# Editing a nanobody against a RidA family protein

The starting design is a 120-residue nanobody that sits against helices and an adjoining loop of a RidA family protein from the Terrabacteria group.

Target sequence: MKECIGQKPRVPYSAAVKAGGFIFVSGQLPTDANGAVQGGIREQTALCLDKVKAILEEAGSSMDKVVKTTVYITDKADFAAMNEVYVQYFPENRPSRACVVAGLVIDAKIEIEAVALQ

Starting nanobody: QVQLQESGGGLVQPGGSLRLSCTASESILRFTIMGWYRQISGKERELVARIFITVNLPDYSDSVKGRFTITRDNTKNTVYLQMNSLKRGDTAVYYCNAAKLPSADLYGIWGQGTQVTVSS

Folding the sequences together gives this model.
């Protein structure tokens, strides 16, 4: 059975889905409450991971239960700076990860999705 | 409900300094972001500075970078904005903001505002 979390009208996805003992967190973009993107790769990475953290906590889970992340960056030159922030969210027992260069659907430097245990 | 209390505003001459304080009614470690916005008369509220709580990472608008510094004291549940080299264009009501993401609706925790006036 699946449980959808954070559905909104006019958006065709959930913030997260609980199923099969896992929580699947939709890709998070580094937008503020007004939809604006500010800061460089470090600030945008922090905002994406803070959003993942908040969604997991709302779902009754936590960052230390994350088993998988996928990180999309738009510029490979940002990889090192992204990692410097990312590692602070996963200091021990780090999840498996894919990190790839890809275009994003808004003008942002990064998007992050995650899978966690319930 | 969490409340934010700003203080430290006032009248200052150009080139002067002020320090704003924002004290939360609960531990600031429960927020993801705290920061300062300002509203210059006749304009929309704009970001001045914010700090990402988990990673202790400050971020500034271009208009204040190098002049303003955001800091925090977790034991006092307080965030500070040190404003140096103030200009007349910094005159505004300054609002403290705290957010617990992911919902856009969580960005709605605001203080009452404190007036900063830069005038000779």
């Amino acid at each position: 059975m699946k449980e959808c979390i954070g559905q909104k009208p006019r958006v065709p996805y959930s913030a997260a889905v609980k199923a099969g003992g896992f929580i699947f967190v939709s890709g998070q973009l580094p937008t503020d409450a007004n939809g604006a993107v500010q800061g460089g790769i470090r600030e945008q990475t922090a905002l994406c991971l803070d959003k993942v953290k908040a969604i997991l906590e709302e779902a009754g889970s936590s960052m230390d239960k994350v088993v998988k992340t996928t990180v999309y960056i738009t510029d490979k030159a940002d990889f090192a700076a992204m990692n410097e922030v990312y590692v602070q969210y996963f200091p021990e027992n780090r999840p498996s990860r894919a990190c790839v260069v890809a275009g994003l659907v808004i003008d942002a430097k990064i998007e992050i999705e995650a899978v966690a245990l319930q | 409900q969490v409340q934010l209390q700003e203080s430290g505003g006032g009248l200052v001459q150009p080139g002067g300094s002020l320090r704003l304080s924002c004290t939360a009614s609960e531990s600031i470690l429960r927020f993801t972001i705290m920061g300062w916005y300002r509203q210059i008369s006749g304009k929309e509220r704009e970001l001045v500075a914010r700090i990402f709580i988990t990673v202790n990472l400050p971020d500034y608008s271009d208009s204040v970078k190098g002049r303003f510094t955001i800091t925090r004291d977790n034991t006092k549940n307080t965030v500070y904005l040190q404003m140096n080299s103030l200009k007349r264009g910094d005159t505004a009501v300054y609002y403290c903001n705290a957010a617990k993401l992911p919902s856009a609706d969580l960005y709605g925790i605001w203080g009452q505002g404190t007036q900063v006036t830069v005038s000779s």

Residues are numbered sequentially along each chain, not by an antibody scheme. The nanobody's CDR2 loop supplies much of the contact: Phe52 rests on target Glu43, Ala46 and Leu47, Val55 on Gln88 and Tyr89, and Leu57 on Arg42 and Glu43. From CDR3, Leu101 reaches target Lys51 and Ala54.

All structures and outcomes here are computed predictions, not measurements. Each step edits the template, meaning the best nanobody so far.

## 1. Leu106Phe and Gly108Ala

What happens when Leu106Phe and Gly108Ala enlarge two CDR3 residues?

Result: The pair ranks better and enters the template. Neither original residue has a lasting target contact. Phe106 now lies against target Asp32 and Ala33, while Ala108 still lacks a partner. The ring's reach may help, but the edits are not tested separately.

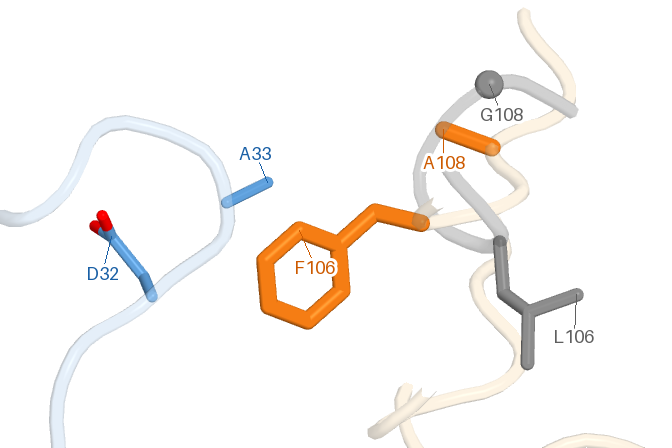
Leu106Phe and Gly108Ala, with old side chains in gray, new ones in orange, and target Asp32 and Ala33 in blue. Only one of the repeated predictions is pictured each time, with dashes for its possible hydrogen bonds; only those that persist from model to model count as bonds in the text.

## 2. Thr54Arg

How does Thr54Arg, a long positive side chain in CDR2, fare?

Result: It comes out behind in the prediction. Threonine sits against target Tyr89, whereas the arginine variant cannot be placed reliably. It may be too large for this spot.

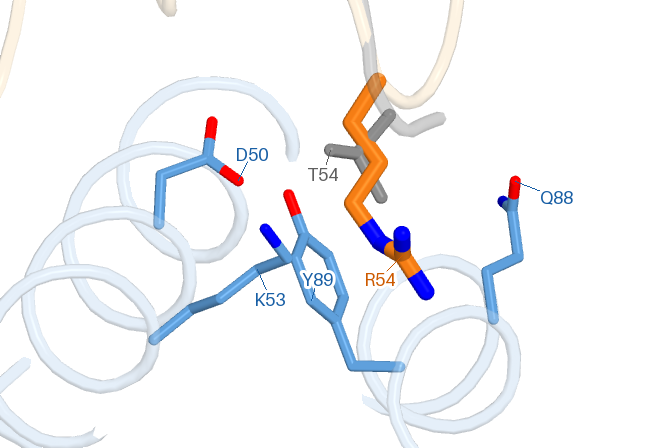
Thr54Arg near target Asp50, Lys53, Gln88 and Tyr89.

## 3. Phe52Tyr

What does adding a hydroxyl through Phe52Tyr do?

Result: The edit is predicted to be harmful. Phenylalanine covers target Glu43, Ala46 and Leu47, and with tyrosine the binding position becomes uncertain. The hydroxyl may be costly to bury against this helix.

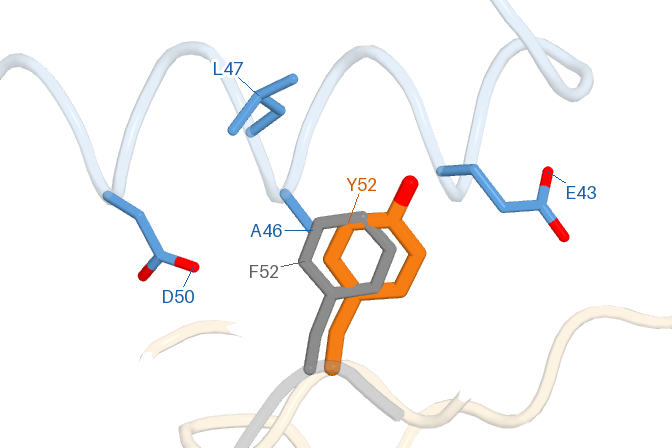
Phe52Tyr beside target Glu43, Ala46, Leu47 and Asp50.

## 4. Val55Asp

What follows when Val55Asp introduces a negative charge?

Result: The design ranks far worse. Valine nestles against target Gln88 and Tyr89, while aspartate yields no dependable arrangement. A carboxylate probably loses favorable contact with water here without finding a compensating partner.

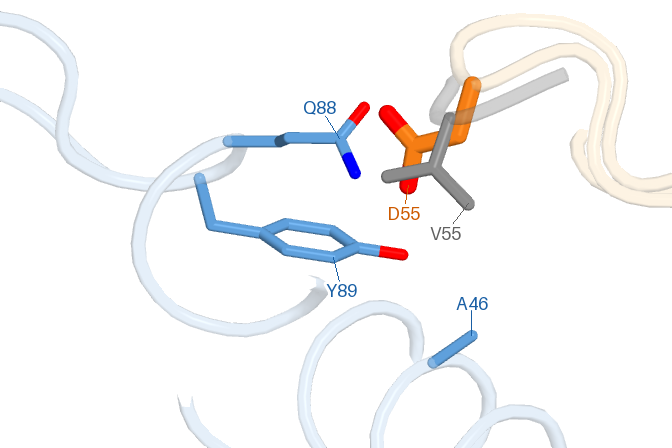
Val55Asp, laid onto the earlier design's pose, with target Ala46, Gln88 and Tyr89.

## 5. Ile33Met and Phe52Tyr

How does Phe52Tyr perform alongside Ile33Met in CDR1?

Result: Together they rank worse. Methionine only grazes target Leu47, as isoleucine does. Tyrosine keeps the ring's contacts this time, but binder Arg50 loses its hydrogen bond to the target Gln38 backbone. Since tyrosine also ranks worse alone, methionine's effect is unclear.

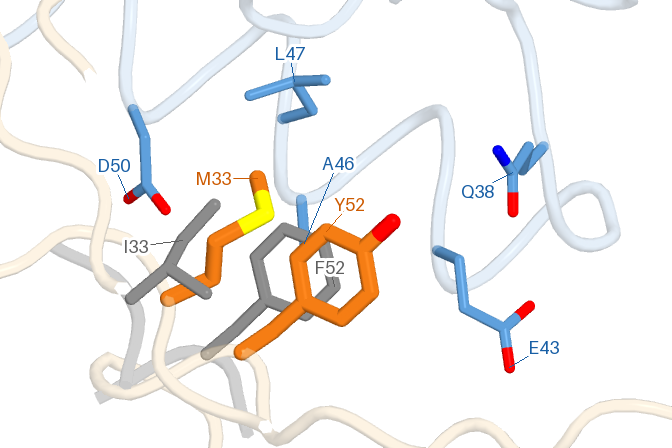
Ile33Met and Phe52Tyr with target Gln38, Glu43, Ala46 and Leu47.

## 6. Val55Tyr

What does the aromatic ring of Val55Tyr bring?

Result: It is predicted to be very damaging. Valine's fit against target Gln88 and Tyr89 gives way to an uncertain placement, suggesting limited room for a ring.

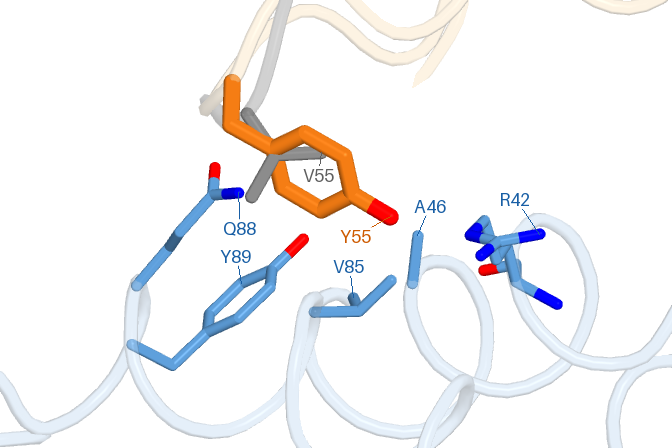
Val55Tyr among target Arg42, Ala46, Val85, Gln88 and Tyr89.

## 7. Leu57Pro

How does CDR2 respond to Leu57Pro?

Result: The variant falls far behind in the prediction. Leucine lies along target Arg42 and Glu43, and no trustworthy complex emerges with proline. Its shorter reach and constrained backbone could both disturb that packing.

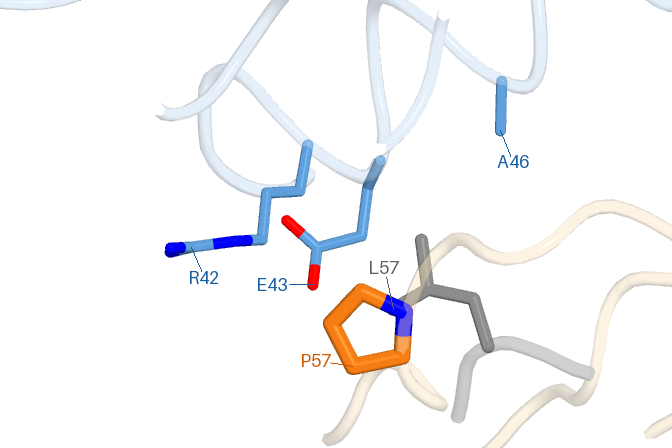
Leu57Pro, laid onto the earlier design's pose, with target Arg42, Glu43 and Ala46.

## 8. Val55Thr

What comes of Val55Thr, which exchanges a methyl for a hydroxyl?

Result: It ranks far worse, and its position on the target is unresolved. Threonine is nearly valine's shape, so the site by target Gln88 and Tyr89 appears to need nonpolar character as well as compactness.

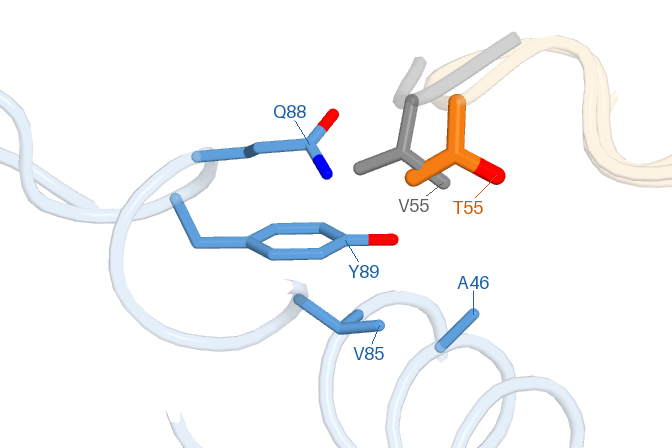
Val55Thr near target Ala46, Val85, Gln88 and Tyr89.

## 9. Pro102Ile

What is the effect of Pro102Ile in CDR3?

Result: It is predicted to be highly advantageous and joins the template. Proline only brushes target Ala54, and isoleucine has no persistent contact, so contacts do not explain the gain. Removing proline may let the loop settle differently.

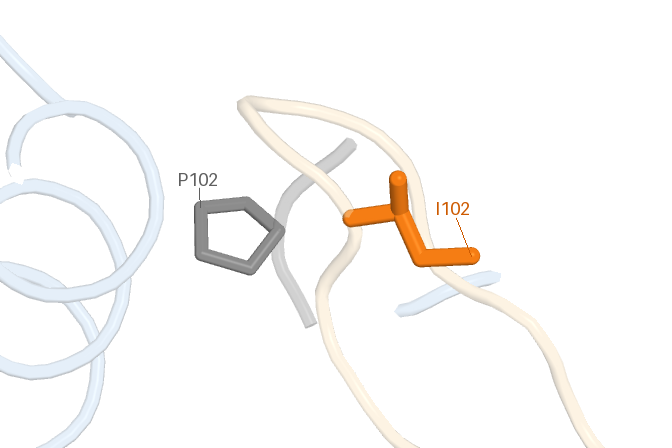
Pro102Ile, with the old binder laid onto the new pose and no target residue close enough to draw.

## 10. Ser103Gly

What happens when Ser103Gly removes a side chain?

Result: The design comes out ahead in the prediction and becomes the template. Serine touches and hydrogen-bonds to target Glu58, whereas glycine lightly skims Lys51, Ala54, Ile55 and Glu58. Its small size or backbone freedom may outweigh the lost bond.

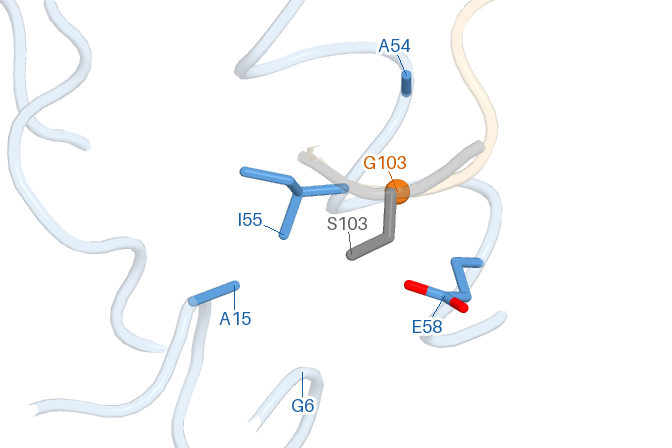
Ser103Gly with target Gly6, Ala15, Ala54, Ile55 and Glu58.

## 11. Thr54Asp and Leu101Phe

How do Thr54Asp and Leu101Phe fare together?

Result: The combination is predicted to be very harmful. Position 54 trades packing against target Tyr89 for a salt bridge to Lys53, close to the negative Asp50. Phe101 keeps leucine's contacts with target Asp50 and Lys51 and adds Ala54, but binder Phe106 loses touch with Lys51. Repulsion or crowding could be responsible, and neither edit can be singled out.

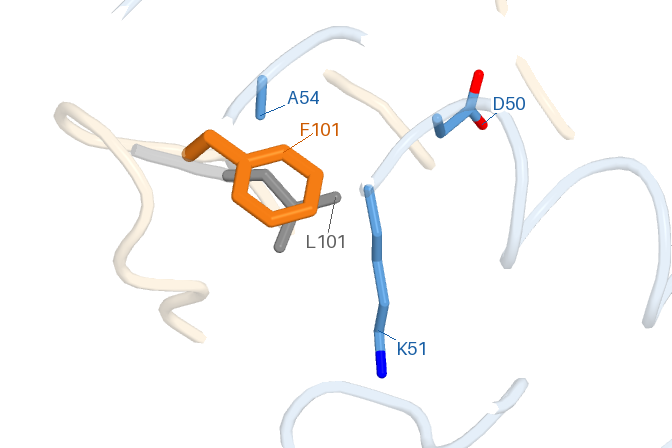
Leu101Phe beside target Asp50, Lys51 and Ala54.

## 12. Arg50Tyr

What does Arg50Tyr, replacing a charge with a ring, do?

Result: It ranks worse. Arginine donates a hydrogen bond to the target Gln38 backbone, while tyrosine scarcely reaches Glu43. Losing that link to the target's loop is the likely cost.

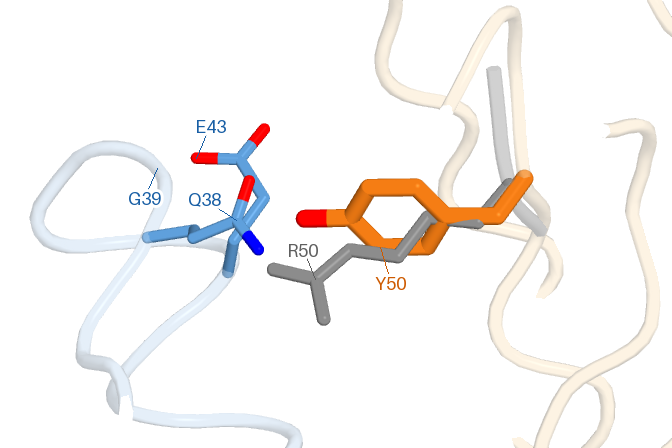
Arg50Tyr near target Gln38, Gly39 and Glu43.

## 13. Asp105Asn

What follows when Asp105Asn removes a negative charge?

Result: The edit is predicted to be harmless, ranking about the same, and the template keeps aspartate. The salt bridge to target Lys8 becomes a hydrogen bond, and binder Ala104 leaves target Ile55. A neutral polar partner seems sufficient for this lysine.

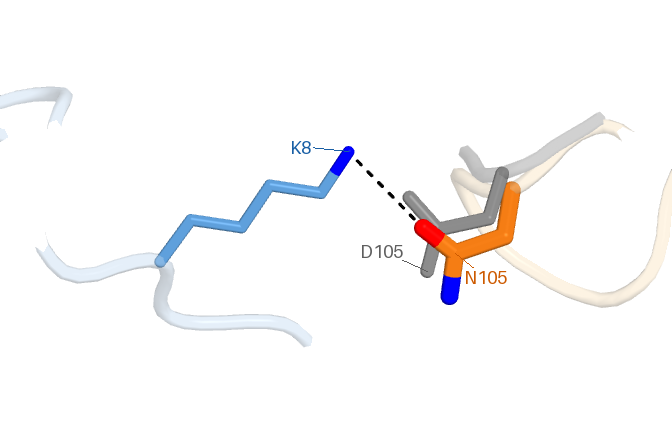
Asp105Asn with target Lys8.

## 14. Leu57Arg

How does Leu57Arg suit its charged surroundings?

Result: The prediction puts it far behind. Like leucine, arginine touches target Arg42, now bringing like charges together. It gains a salt bridge to target Glu43, while binder Thr54 bonds to target Asp50 and binder Leu101 meets target Ala54. Repulsion and the loss of leucine's nonpolar fit may outweigh these additions.

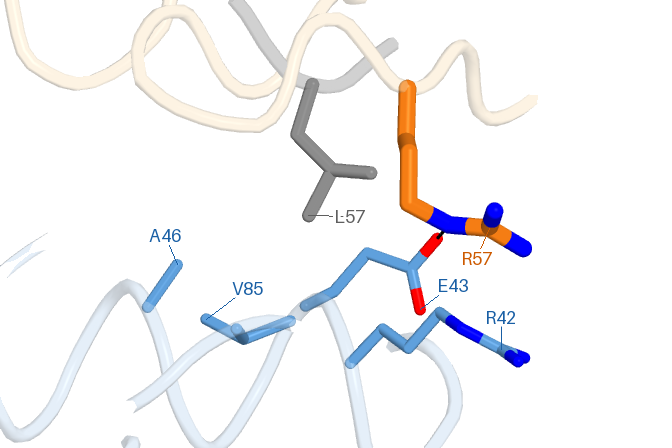
Leu57Arg among target Arg42, Glu43, Ala46 and Val85.

## 15. Ala99Glu

What does Ala99Glu, adding an acid to CDR3, change?

Result: It is predicted to be helpful and is carried forward. Alanine has no regular partner, but glutamate lies against target Asp32 and Ala33 and hydrogen-bonds to Asn34 and the Ala33 backbone. Elsewhere, binder Ile33 meets target Leu47, binder Tyr37 bonds to target Gln38, and binder Arg50 forms a salt bridge with target Asp32. This network plausibly offsets placing two acids close together.

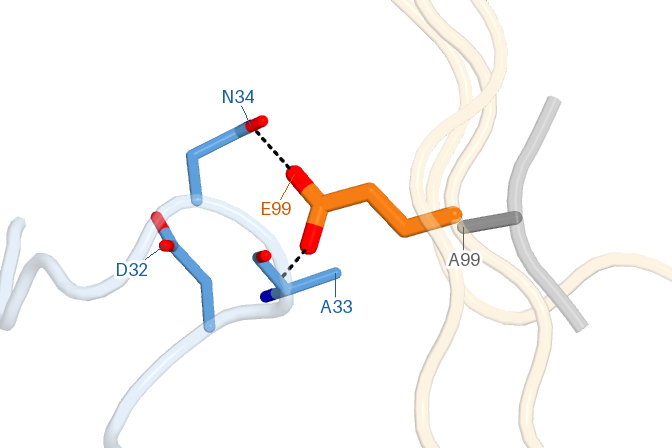
Ala99Glu beside target Asp32, Ala33 and Asn34.

## 16. Phe106Trp

How does the larger ring of Phe106Trp compare?

Result: It ranks worse. Both rings contact target Asp32, Ala33, Leu47 and Lys51. Binder Gly103 and Ala104 gain contacts, but those just acquired by Ile33, Tyr37 and Arg50 disappear, suggesting that the extra bulk shifts the interface.

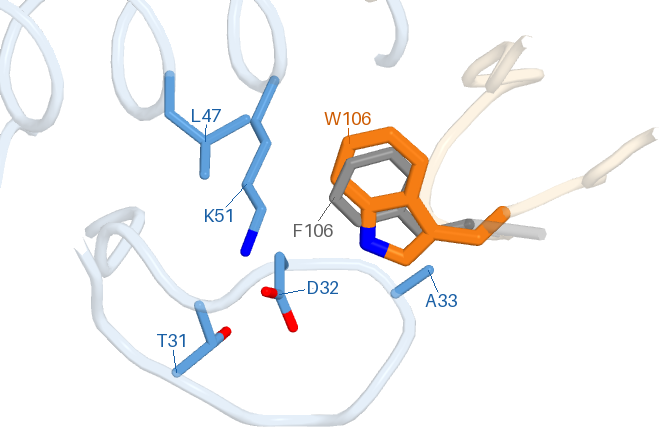
Phe106Trp with target Thr31, Asp32, Ala33, Leu47 and Lys51.

## 17. Leu101Lys

What comes of the positive charge in Leu101Lys?

Result: It is predicted to be severely damaging. Lysine keeps target Ala54 and forms a salt bridge with Glu58, but abandons leucine's packing against Asp50 and Lys51. Binder Tyr37, Arg50 and Glu99 also lose contacts with the target's loop. Nonpolar packing seems more valuable here than an ion pair.

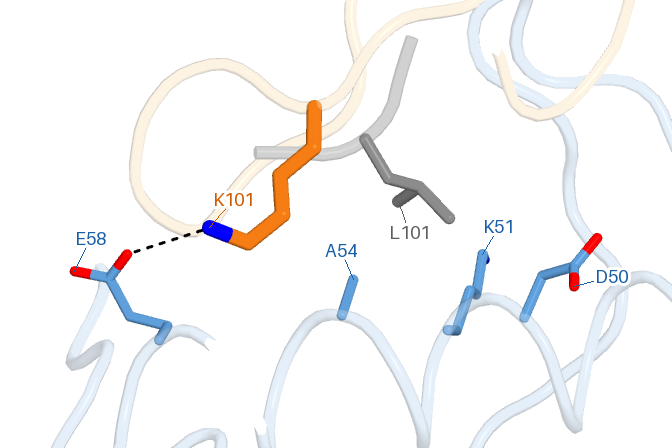
Leu101Lys near target Asp50, Lys51, Ala54 and Glu58.

## 18. Ile102Pro and Phe106Leu

What happens when Ile102Pro and Phe106Leu restore two starting residues?

Result: The pair ranks far worse. Proline adds only a glancing touch on target Glu58, and leucine misses target Leu47, which phenylalanine reaches. Binder Tyr37 and Arg50 lose contacts too. Step 9 suggests that proline contributes, while leucine's share is unknown.

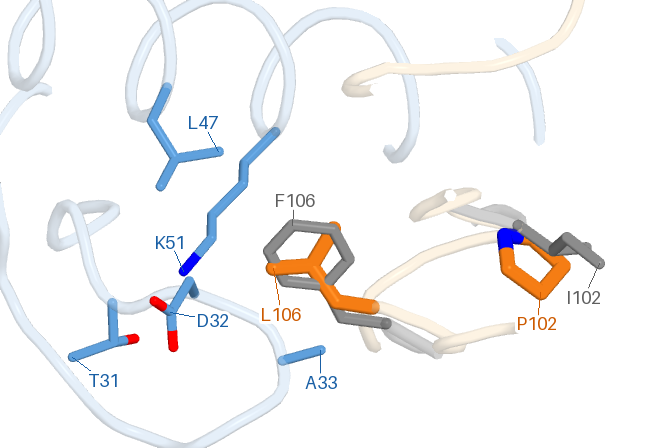
Ile102Pro and Phe106Leu with target Asp32, Ala33, Leu47 and Lys51.

## 19. Gly103Ser

How does Gly103Ser fare now that Glu99 is present?

Result: It comes out far behind in the prediction. Glycine's light contacts give way to a backbone hydrogen bond with target Glu58, but binder Tyr37 and Glu99 lose their bonds to target Gln38 and Asn34. As in step 10, glycine may permit a better overall fit.

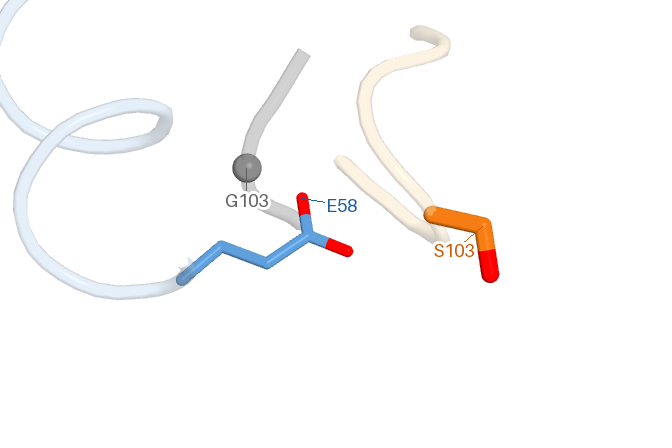
Gly103Ser near target Glu58, with the old binder laid onto the new pose.

## The final design and what the target wants

The best design is the template from step 15, carrying Ala99Glu, Pro102Ile, Ser103Gly, Leu106Phe and Gly108Ala. It ranks far better than the start, with a confidently predicted interface.

Final nanobody: QVQLQESGGGLVQPGGSLRLSCTASESILRFTIMGWYRQISGKERELVARIFITVNLPDYSDSVKGRFTITRDNTKNTVYLQMNSLKRGDTAVYYCNAEKLIGADFYAIWGQGTQVTVSS

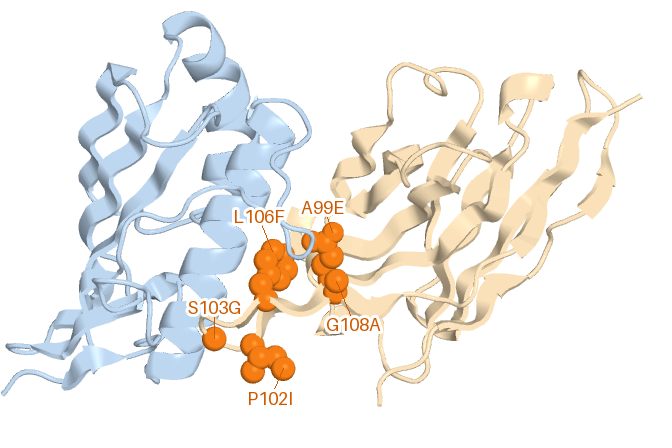
The final complex, with the target pale blue, the binder pale orange, and side chains that differ from the start as orange spheres.

Against the target's helices, the predictions favor the nanobody's original CDR2: Phe52 without a hydroxyl, a small neutral Thr54, a compact nonpolar Val55 and an aliphatic Leu57. Along the target loop from Asp32 to Gln38, they favor polar bonds from binder Tyr37, Arg50 and Glu99.

In CDR3, they favor Leu101 and Phe106 for packing, and Ile102 and Gly103, probably for loop shape. Position 105 accepts aspartate or asparagine opposite target Lys8.

The predictions argue against the charges tried at binder positions 55, 57 and 101, proline at 57 or 102, and oversized rings at 55 or 106. They also disfavor gaining a salt bridge at the expense of established packing.